# Mutational analysis of a minibinder against aminoglycoside phosphotransferase

The target is an aminoglycoside phosphotransferase from Pseudomonadota.

Target sequence: MAEWPRGWWPIENLDHRRAFREELEAEVGAGHLLKGMALDAIARRDGSDDYLFAAEDGRVAEVRLTFGNHPERPPWPEAVLYESLEAWRRSRRGDMQN

Starting binder: SKEVDEEIDEEELEEILEKFSKMPEEEKRKKKRKLGFFLLEKGKFKSAEEFEKKDIKSLLEAYREEAKKGSEPVRNFLRGFLA

Modelled complex:
């Protein structure tokens, strides 16, 4: 059973997921790591601007949103791309065990 | 305690509004938007379009009303506006 790292919460409300997806799309400008990827919001980190987005191909991106609602100059919004949800969970192993 | 210890009275609200009004436009836009998303996650709005129609004072009042409900403690999100 997959569990979320400490401090991370799933985003299950479809309206919330759309709102965060649209914000990411607004921030991703030309030359950004995530440009051209179809992404959907799946989790957020409590007390921070960090969000997890899933791509159709199984990759996930951990993104620090700026909430600027406009294209940012790369590397903003800062993002780390993982090959899969499990790869991201492995990077968070310390948070999983507390 | 986690409950109501972050309650905002009228004097504190005016102080927050004054500090907000002095921020650069980009900072104001970002902070207002962050507050809107916080309230959206609390069920106050169904979309970003809804909170985008509100001014900062309306959003702060919505925050105060959410904090007053008492059933789930609300963190002092707004003190971040002062940092």
């Amino acid at each position: 059973m997959a569990e979320w790292p400490r401090g991370w919460w799933p985003i299950e409300n479809l309206d919330h997921r759309r709102a965060f997806r649209e914000e990411l799309e607004a921030e991703v400008g030309a030359g950004h790591l995530l440009k051209g990827m179809a992404l959907d919001a799946i989790a957020r980190r409590d007390g921070s601007d960090d969000y997890l987005f899933a791509a159709e191909d199984g990759r996930v991106a951990e993104v620090r949103l700026t909430f600027g609602n406009h294209p940012e100059r790369p590397p903003w919004p800062e993002a780390v791309l993982y090959e899969s949800l499990e790869a991201w969970r492995r990077s968070r192993r310390g948070d999983m065990q507390n | 305690s986690k409950e109501v210890d972050e309650e905002i009275d009228e004097e504190e609200l005016e102080e927050i509004l004054e500090k907000f009004s002095k921020m650069p436009e980009e900072e104001k836009r970002k902070k207002k938007r962050k507050l809107g998303f916080f309230l959206l996650e609390k069920g106050k709005f169904k979309s970003a379009e809804e909170f985008e129609k509100k001014d900062i004072k309306s959003l702060l009042e919505a925050y105060r009303e959410e904090a007053k409900k008492g059933s789930e403690p609300v963190r002092n999100f707004l003190r971040g506006f002062l940092a």

Every structure and binding effect described here is predicted by computation rather than measured.

## 1. Lys30Arg + Glu41Phe

Lys30Arg + Glu41Phe, both in the binder's second helix, ranks higher than the starting design. Lys30 lies against the target's Thr66–Gly68 loop, whereas arginine hydrogen-bonds to Thr66, including its backbone, and forms a salt bridge with target Glu72. Phe41 gives up glutamate's salt bridge to target Arg44 but still packs against that residue and Phe20, and reaches Trp9 and Ile11, a largely nonpolar patch suited to a ring. Neither mutation can be credited alone, and both enter the working design.

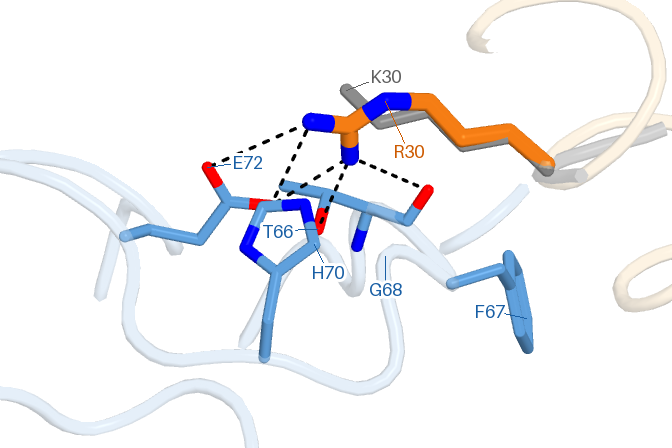
Lys30Arg beside target Thr66, Phe67, Gly68, His70 and Glu72, with the old side chain gray, the new one orange and target residues blue. The close-ups each come from a single predicted structure, whose polar contacts are dashed; the description keeps to bonds found in a majority of the models.

## 2. Gly80Asn

With Gly80Asn, the design is expected to be a stronger binder. Glycine, in the fifth helix, makes no lasting target contact. Asparagine rests against target Gly47 and Ser48 and hydrogen-bonds to Asp49, so its small amide probably suits this polar, acidic loop. The mutation is carried forward.

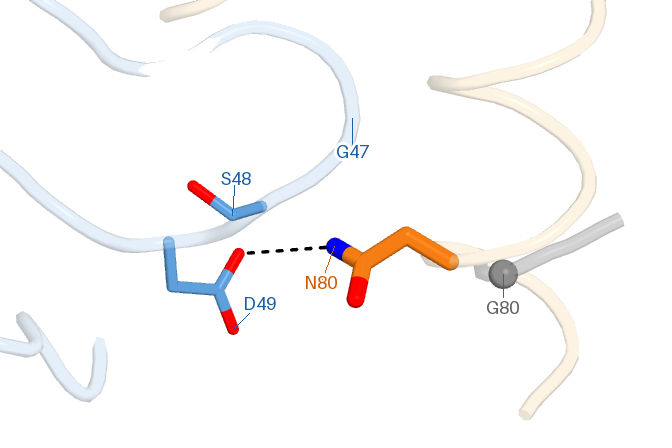
Gly80Asn with target Gly47, Ser48 and Asp49.

## 3. Phe77Leu

Phe77Leu ranks lower than the working design and is dropped. Phe77, also in the fifth helix, only grazes target Arg44, and leucine has no persistent contact. Elsewhere, binder Phe38, Phe41 and Asn76 lose contacts with target Arg44, Trp9 and Asp46, respectively. The ring may therefore help to position other interface residues.

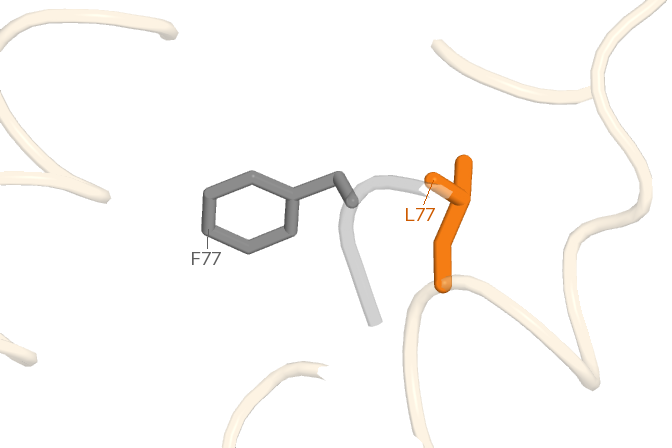
Phe77Leu, with the old binder superposed on the new pose and no target residue close enough to draw.

## 4. Phe37Tyr + Glu72Asn

The pair Phe37Tyr + Glu72Asn ranks far lower and is discarded. Tyr37, in the second helix, touches the same target residues as phenylalanine: Ala19, Phe20, Glu23 and Phe67. In the fifth helix, binder Glu72 sits near the like-charged target Asp46, while asparagine makes no stable contact. Binder Arg33 also loses its hydrogen bond to target Asn69. A hydroxyl may be poorly accommodated in the mostly hydrophobic site around position 37, but the two effects cannot be separated.

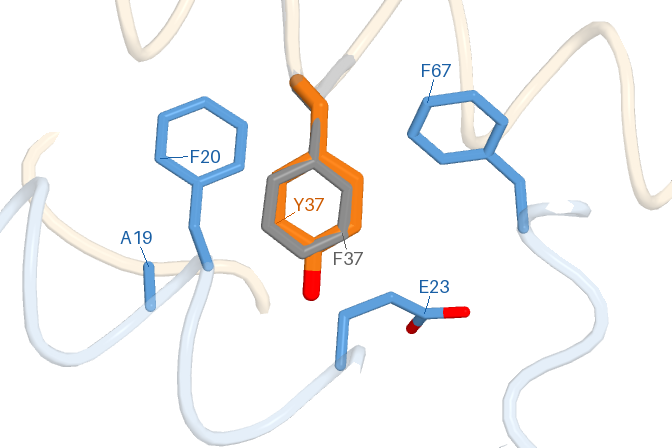
Phe37Tyr among target Ala19, Phe20, Glu23 and Phe67.

## 5. Glu72Trp

Glu72Trp gives what is expected to be a weaker binder, so glutamate stays. Tryptophan removes the like charge near target Asp46 but finds no partner of its own. Hydrogen bonds from binder Asn76 to Asp46 and from the binder's Phe45 backbone to target His16 disappear, perhaps outweighing any relief from repulsion.

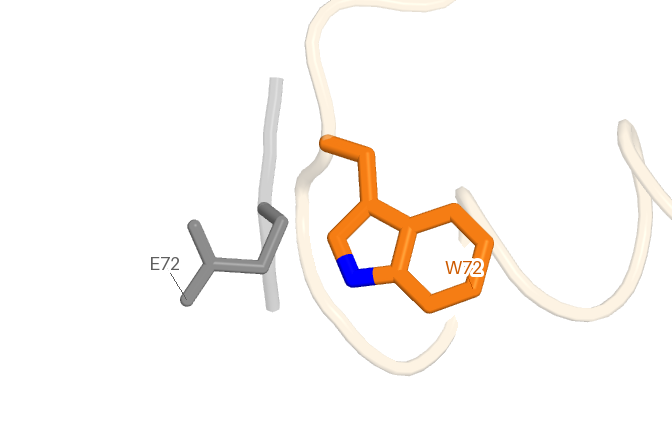
Glu72Trp, with the old binder overlaid on the new pose and no target residue near enough to show.

## 6. Phe38Trp + Gly43Tyr

Together, Phe38Trp + Gly43Tyr rank far lower, and neither is kept. Phe38, in the second helix, packs against target Arg44, a contact tryptophan fails to hold. Tyr43 lies against target His16, which the loop glycine only brushes, but the Phe45 backbone loses its hydrogen bond to that histidine. Added bulk at either site, or the loss of glycine's flexibility, could be responsible.

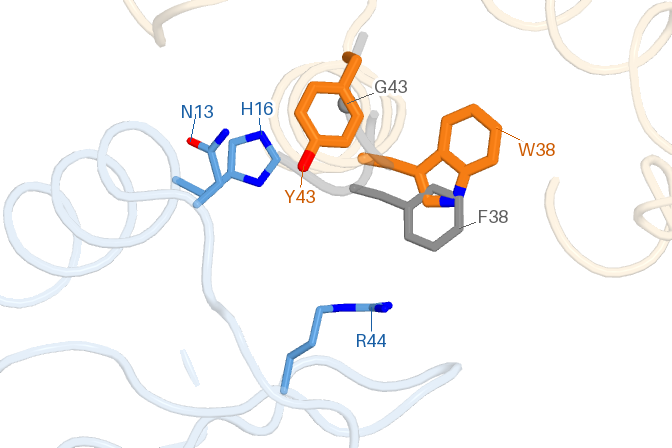
Gly43Tyr and Phe38Trp with target Asn13, His16 and Arg44.

## 7. Phe38Tyr

Phe38Tyr ranks lower, leaving the working design unchanged. Although only a hydroxyl is added, the ring now makes marginal contact with target Arg44, and binder Phe45 and Asn76 again lose their hydrogen bonds. The fit at position 38 appears sensitive to the exact side chain.

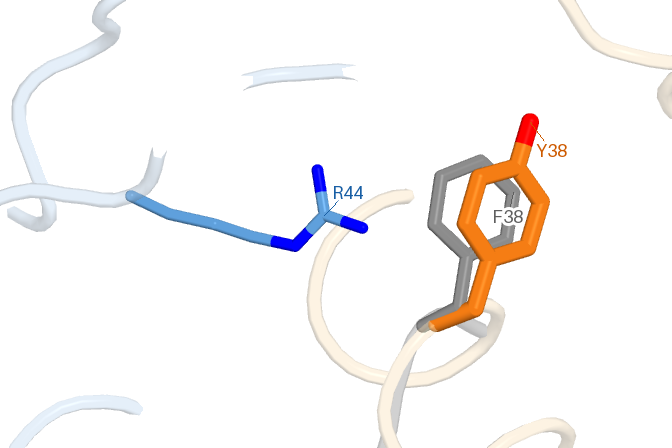
Phe38Tyr next to target Arg44.

## 8. Phe37Val

Phe37Val is expected to be a far weaker binder and is set aside. No reliable pose emerges, so its contacts cannot be described. A short, branched side chain presumably cannot span the space that phenylalanine occupies between the target's Ala19–Glu23 helical stretch and Phe67.

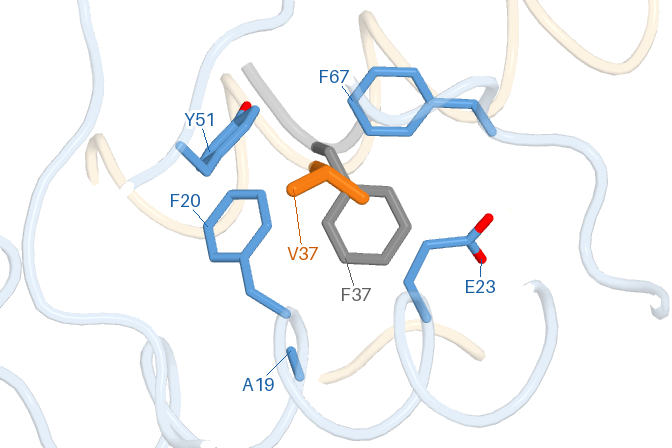
Phe37Val, superposed on the earlier design's pose, with target Ala19, Phe20, Glu23, Tyr51 and Phe67.

## 9. Phe38Leu

The Phe38Leu design ranks lower and is not retained. Leucine is hydrophobic but lacks a flat ring, and scarcely reaches target Arg44. Binder Lys46 gains a contact with target Asp15, while Asn76 and Asn80 lose contacts along the target's Asp46–Ser48 loop. Hydrophobicity alone seems insufficient here.

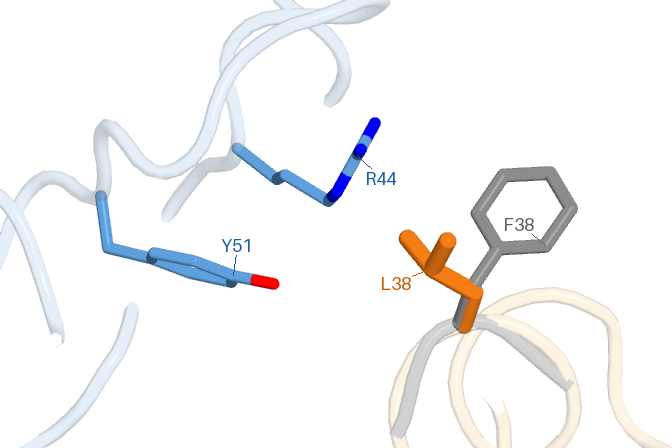
Phe38Leu with target Arg44 and Tyr51.

## 10. Phe38Ala + Glu72Gln

For Phe38Ala + Glu72Gln, the prediction is a weaker binder, and both are dropped. Alanine loses the packing against target Arg44, and glutamine removes the charge near target Asp46 without forming a contact. Binder Asn76 and Asn80 lose the same contacts as with Phe38Leu, which suggests a role for position 38 without isolating it.

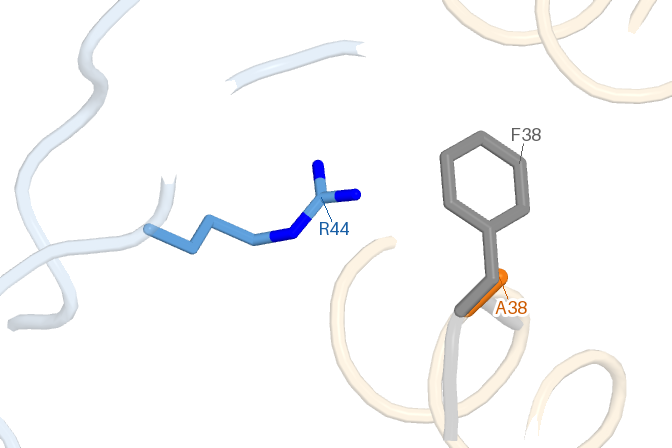
Phe38Ala beside target Arg44.

## 11. Ser21Lys

Ser21Lys leaves the ranking essentially unchanged and is not adopted. Neither side chain at this position in the first helix engages the target, so the added charge has no evident partner there. Binder Asn80 loses contact with target Ser48 at no apparent cost.

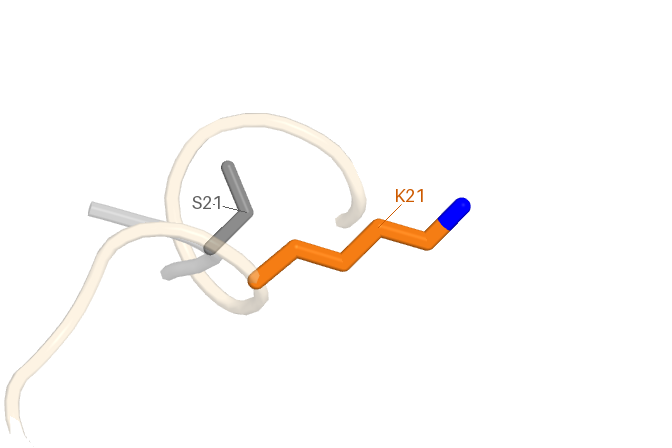
Ser21Lys, with no target residue close enough to draw.

## 12. Tyr63Leu

Tyr63Leu ranks higher and joins the working design. The contacts do not explain this: neither residue, in the fourth helix, steadily touches the target, and binder Phe41 even loses contact with target Trp9. Leucine may improve the binder's own helix or packing, although this is conjecture.

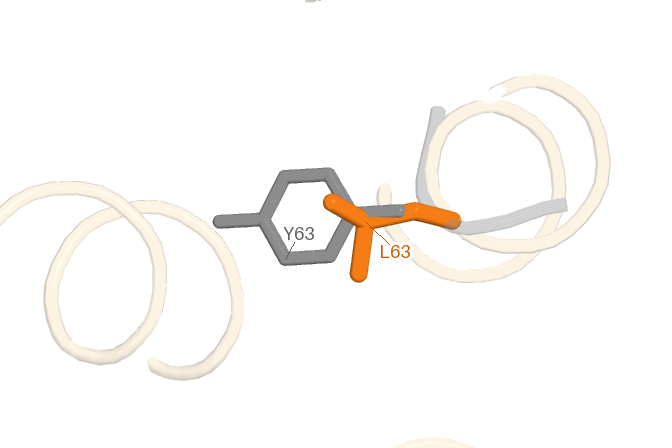
Tyr63Leu, with no target residue within drawing range.

## 13. Arg30Tyr

Arg30Tyr ranks about level with the working design, which keeps arginine. Tyrosine only skims target Thr66 and Phe67, forfeiting the hydrogen bonds to Thr66 and the salt bridge with target Glu72. Binder Glu26 also loses its hydrogen bond to target His70. These polar contacts may contribute little overall, perhaps because water competes for them.

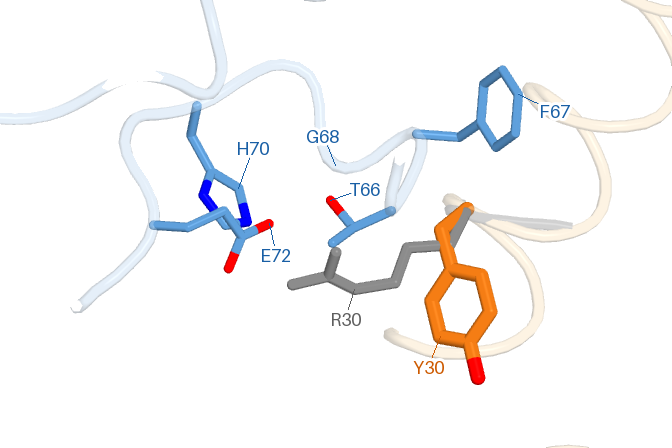
Arg30Tyr with target Thr66, Phe67, Gly68, His70 and Glu72.

## 14. Phe41Leu

With Phe41Leu the ranking holds roughly steady, and phenylalanine remains. Leucine preserves the packing against target Ile11, Phe20 and Arg44 and adds His16, suggesting that this patch needs nonpolar bulk but not necessarily a ring. Binder Phe38's contact with Arg44 and the Phe45 backbone hydrogen bond both lapse, so losing them does not always carry a penalty.

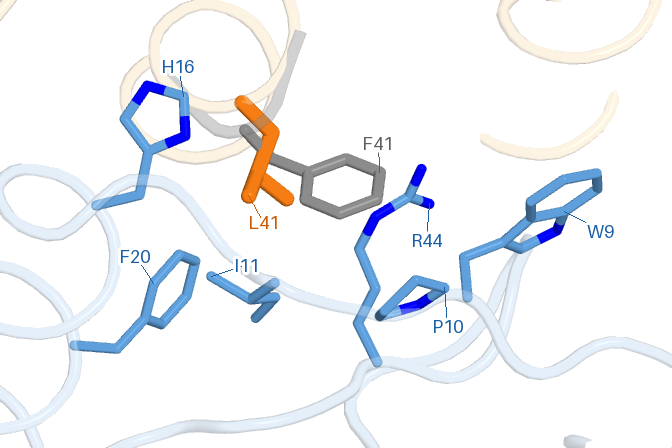
Phe41Leu among target Trp9, Pro10, Ile11, His16, Phe20 and Arg44.

## 15. Phe37Ile + Phe38Leu

Combining Phe37Ile + Phe38Leu yields a design that ranks far lower and is discarded. With the rings facing target Phe20, Phe67 and Arg44 removed, the binder has no dependable pose. Phe38Leu alone cost less in an earlier background, so isoleucine probably adds to the loss, echoing valine at position 37.

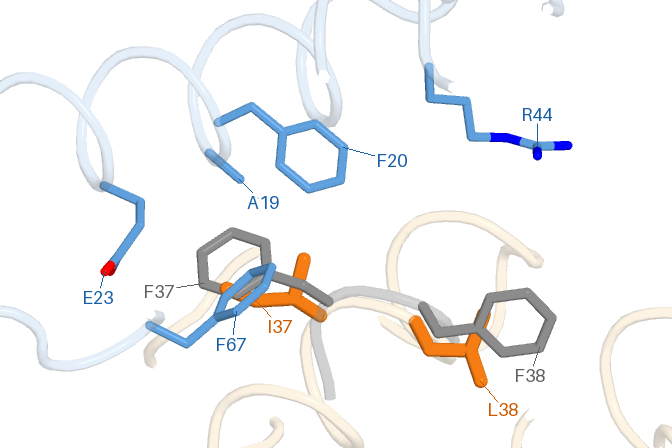
Phe37Ile and Phe38Leu with target Ala19, Phe20, Glu23, Arg44 and Phe67.

## 16. Arg30Val

Arg30Val ranks about the same as the working design and is not taken up. Valine keeps only the packing against target Phe67, while binder Arg29 gains a hydrogen bond to the backbone of target Gly68. That bond may compensate in part, but the similar result with tyrosine suggests that position 30 is simply tolerant.

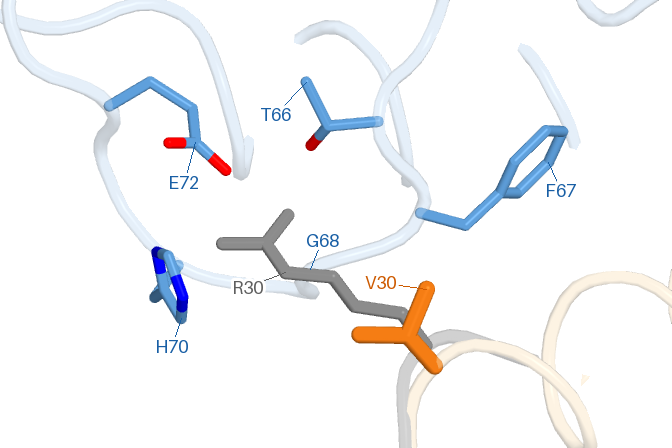
Arg30Val with target Thr66, Phe67, Gly68, His70 and Glu72.

## The best design and what the target favors

The best design carries Lys30Arg + Glu41Phe + Tyr63Leu + Gly80Asn. It ranks far higher than the starting design, and its interface is predicted with confidence.

Final binder: SKEVDEEIDEEELEEILEKFSKMPEEEKRRKKRKLGFFLLFKGKFKSAEEFEKKDIKSLLEALREEAKKGSEPVRNFLRNFLA

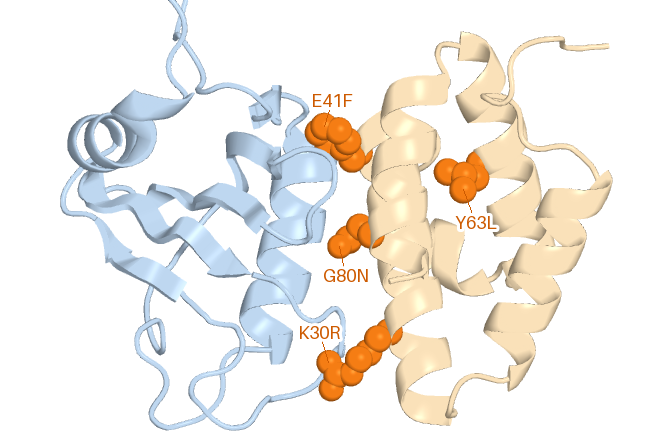
The final complex, with the target pale blue, the binder pale orange and side chains that differ from the start as orange spheres.

The predictions favor a hydrophobic center on the binder's second helix. Phe37 appears to anchor it against target Ala19, Phe20, Glu23 and Phe67. Position 38 prefers phenylalanine beside target Arg44, while position 41 accepts phenylalanine or leucine against target Ile11 and Phe20. Binder Leu40 adds packing and a backbone hydrogen bond to target His16.

Polar residues surround this center. Binder Arg33 and Lys34 form salt bridges with target Glu23 and Asp49, although neither position was varied, and position 30 tolerates arginine, tyrosine or valine. In the fifth helix, asparagine is favored over glycine at position 80, joining Asn76 along the target's Asp46–Asp49 loop. Leu63 and Phe77 are preferred despite little or no direct contact.

The predictions argue most strongly against small or branched replacements for Phe37, and consistently against replacing Phe38. Tyrosine at 37 or 43 appears only in pairs that rank far lower, so both warrant caution. Binder Glu72 is best left in place despite its proximity to target Asp46, since no design that replaces it ranks higher.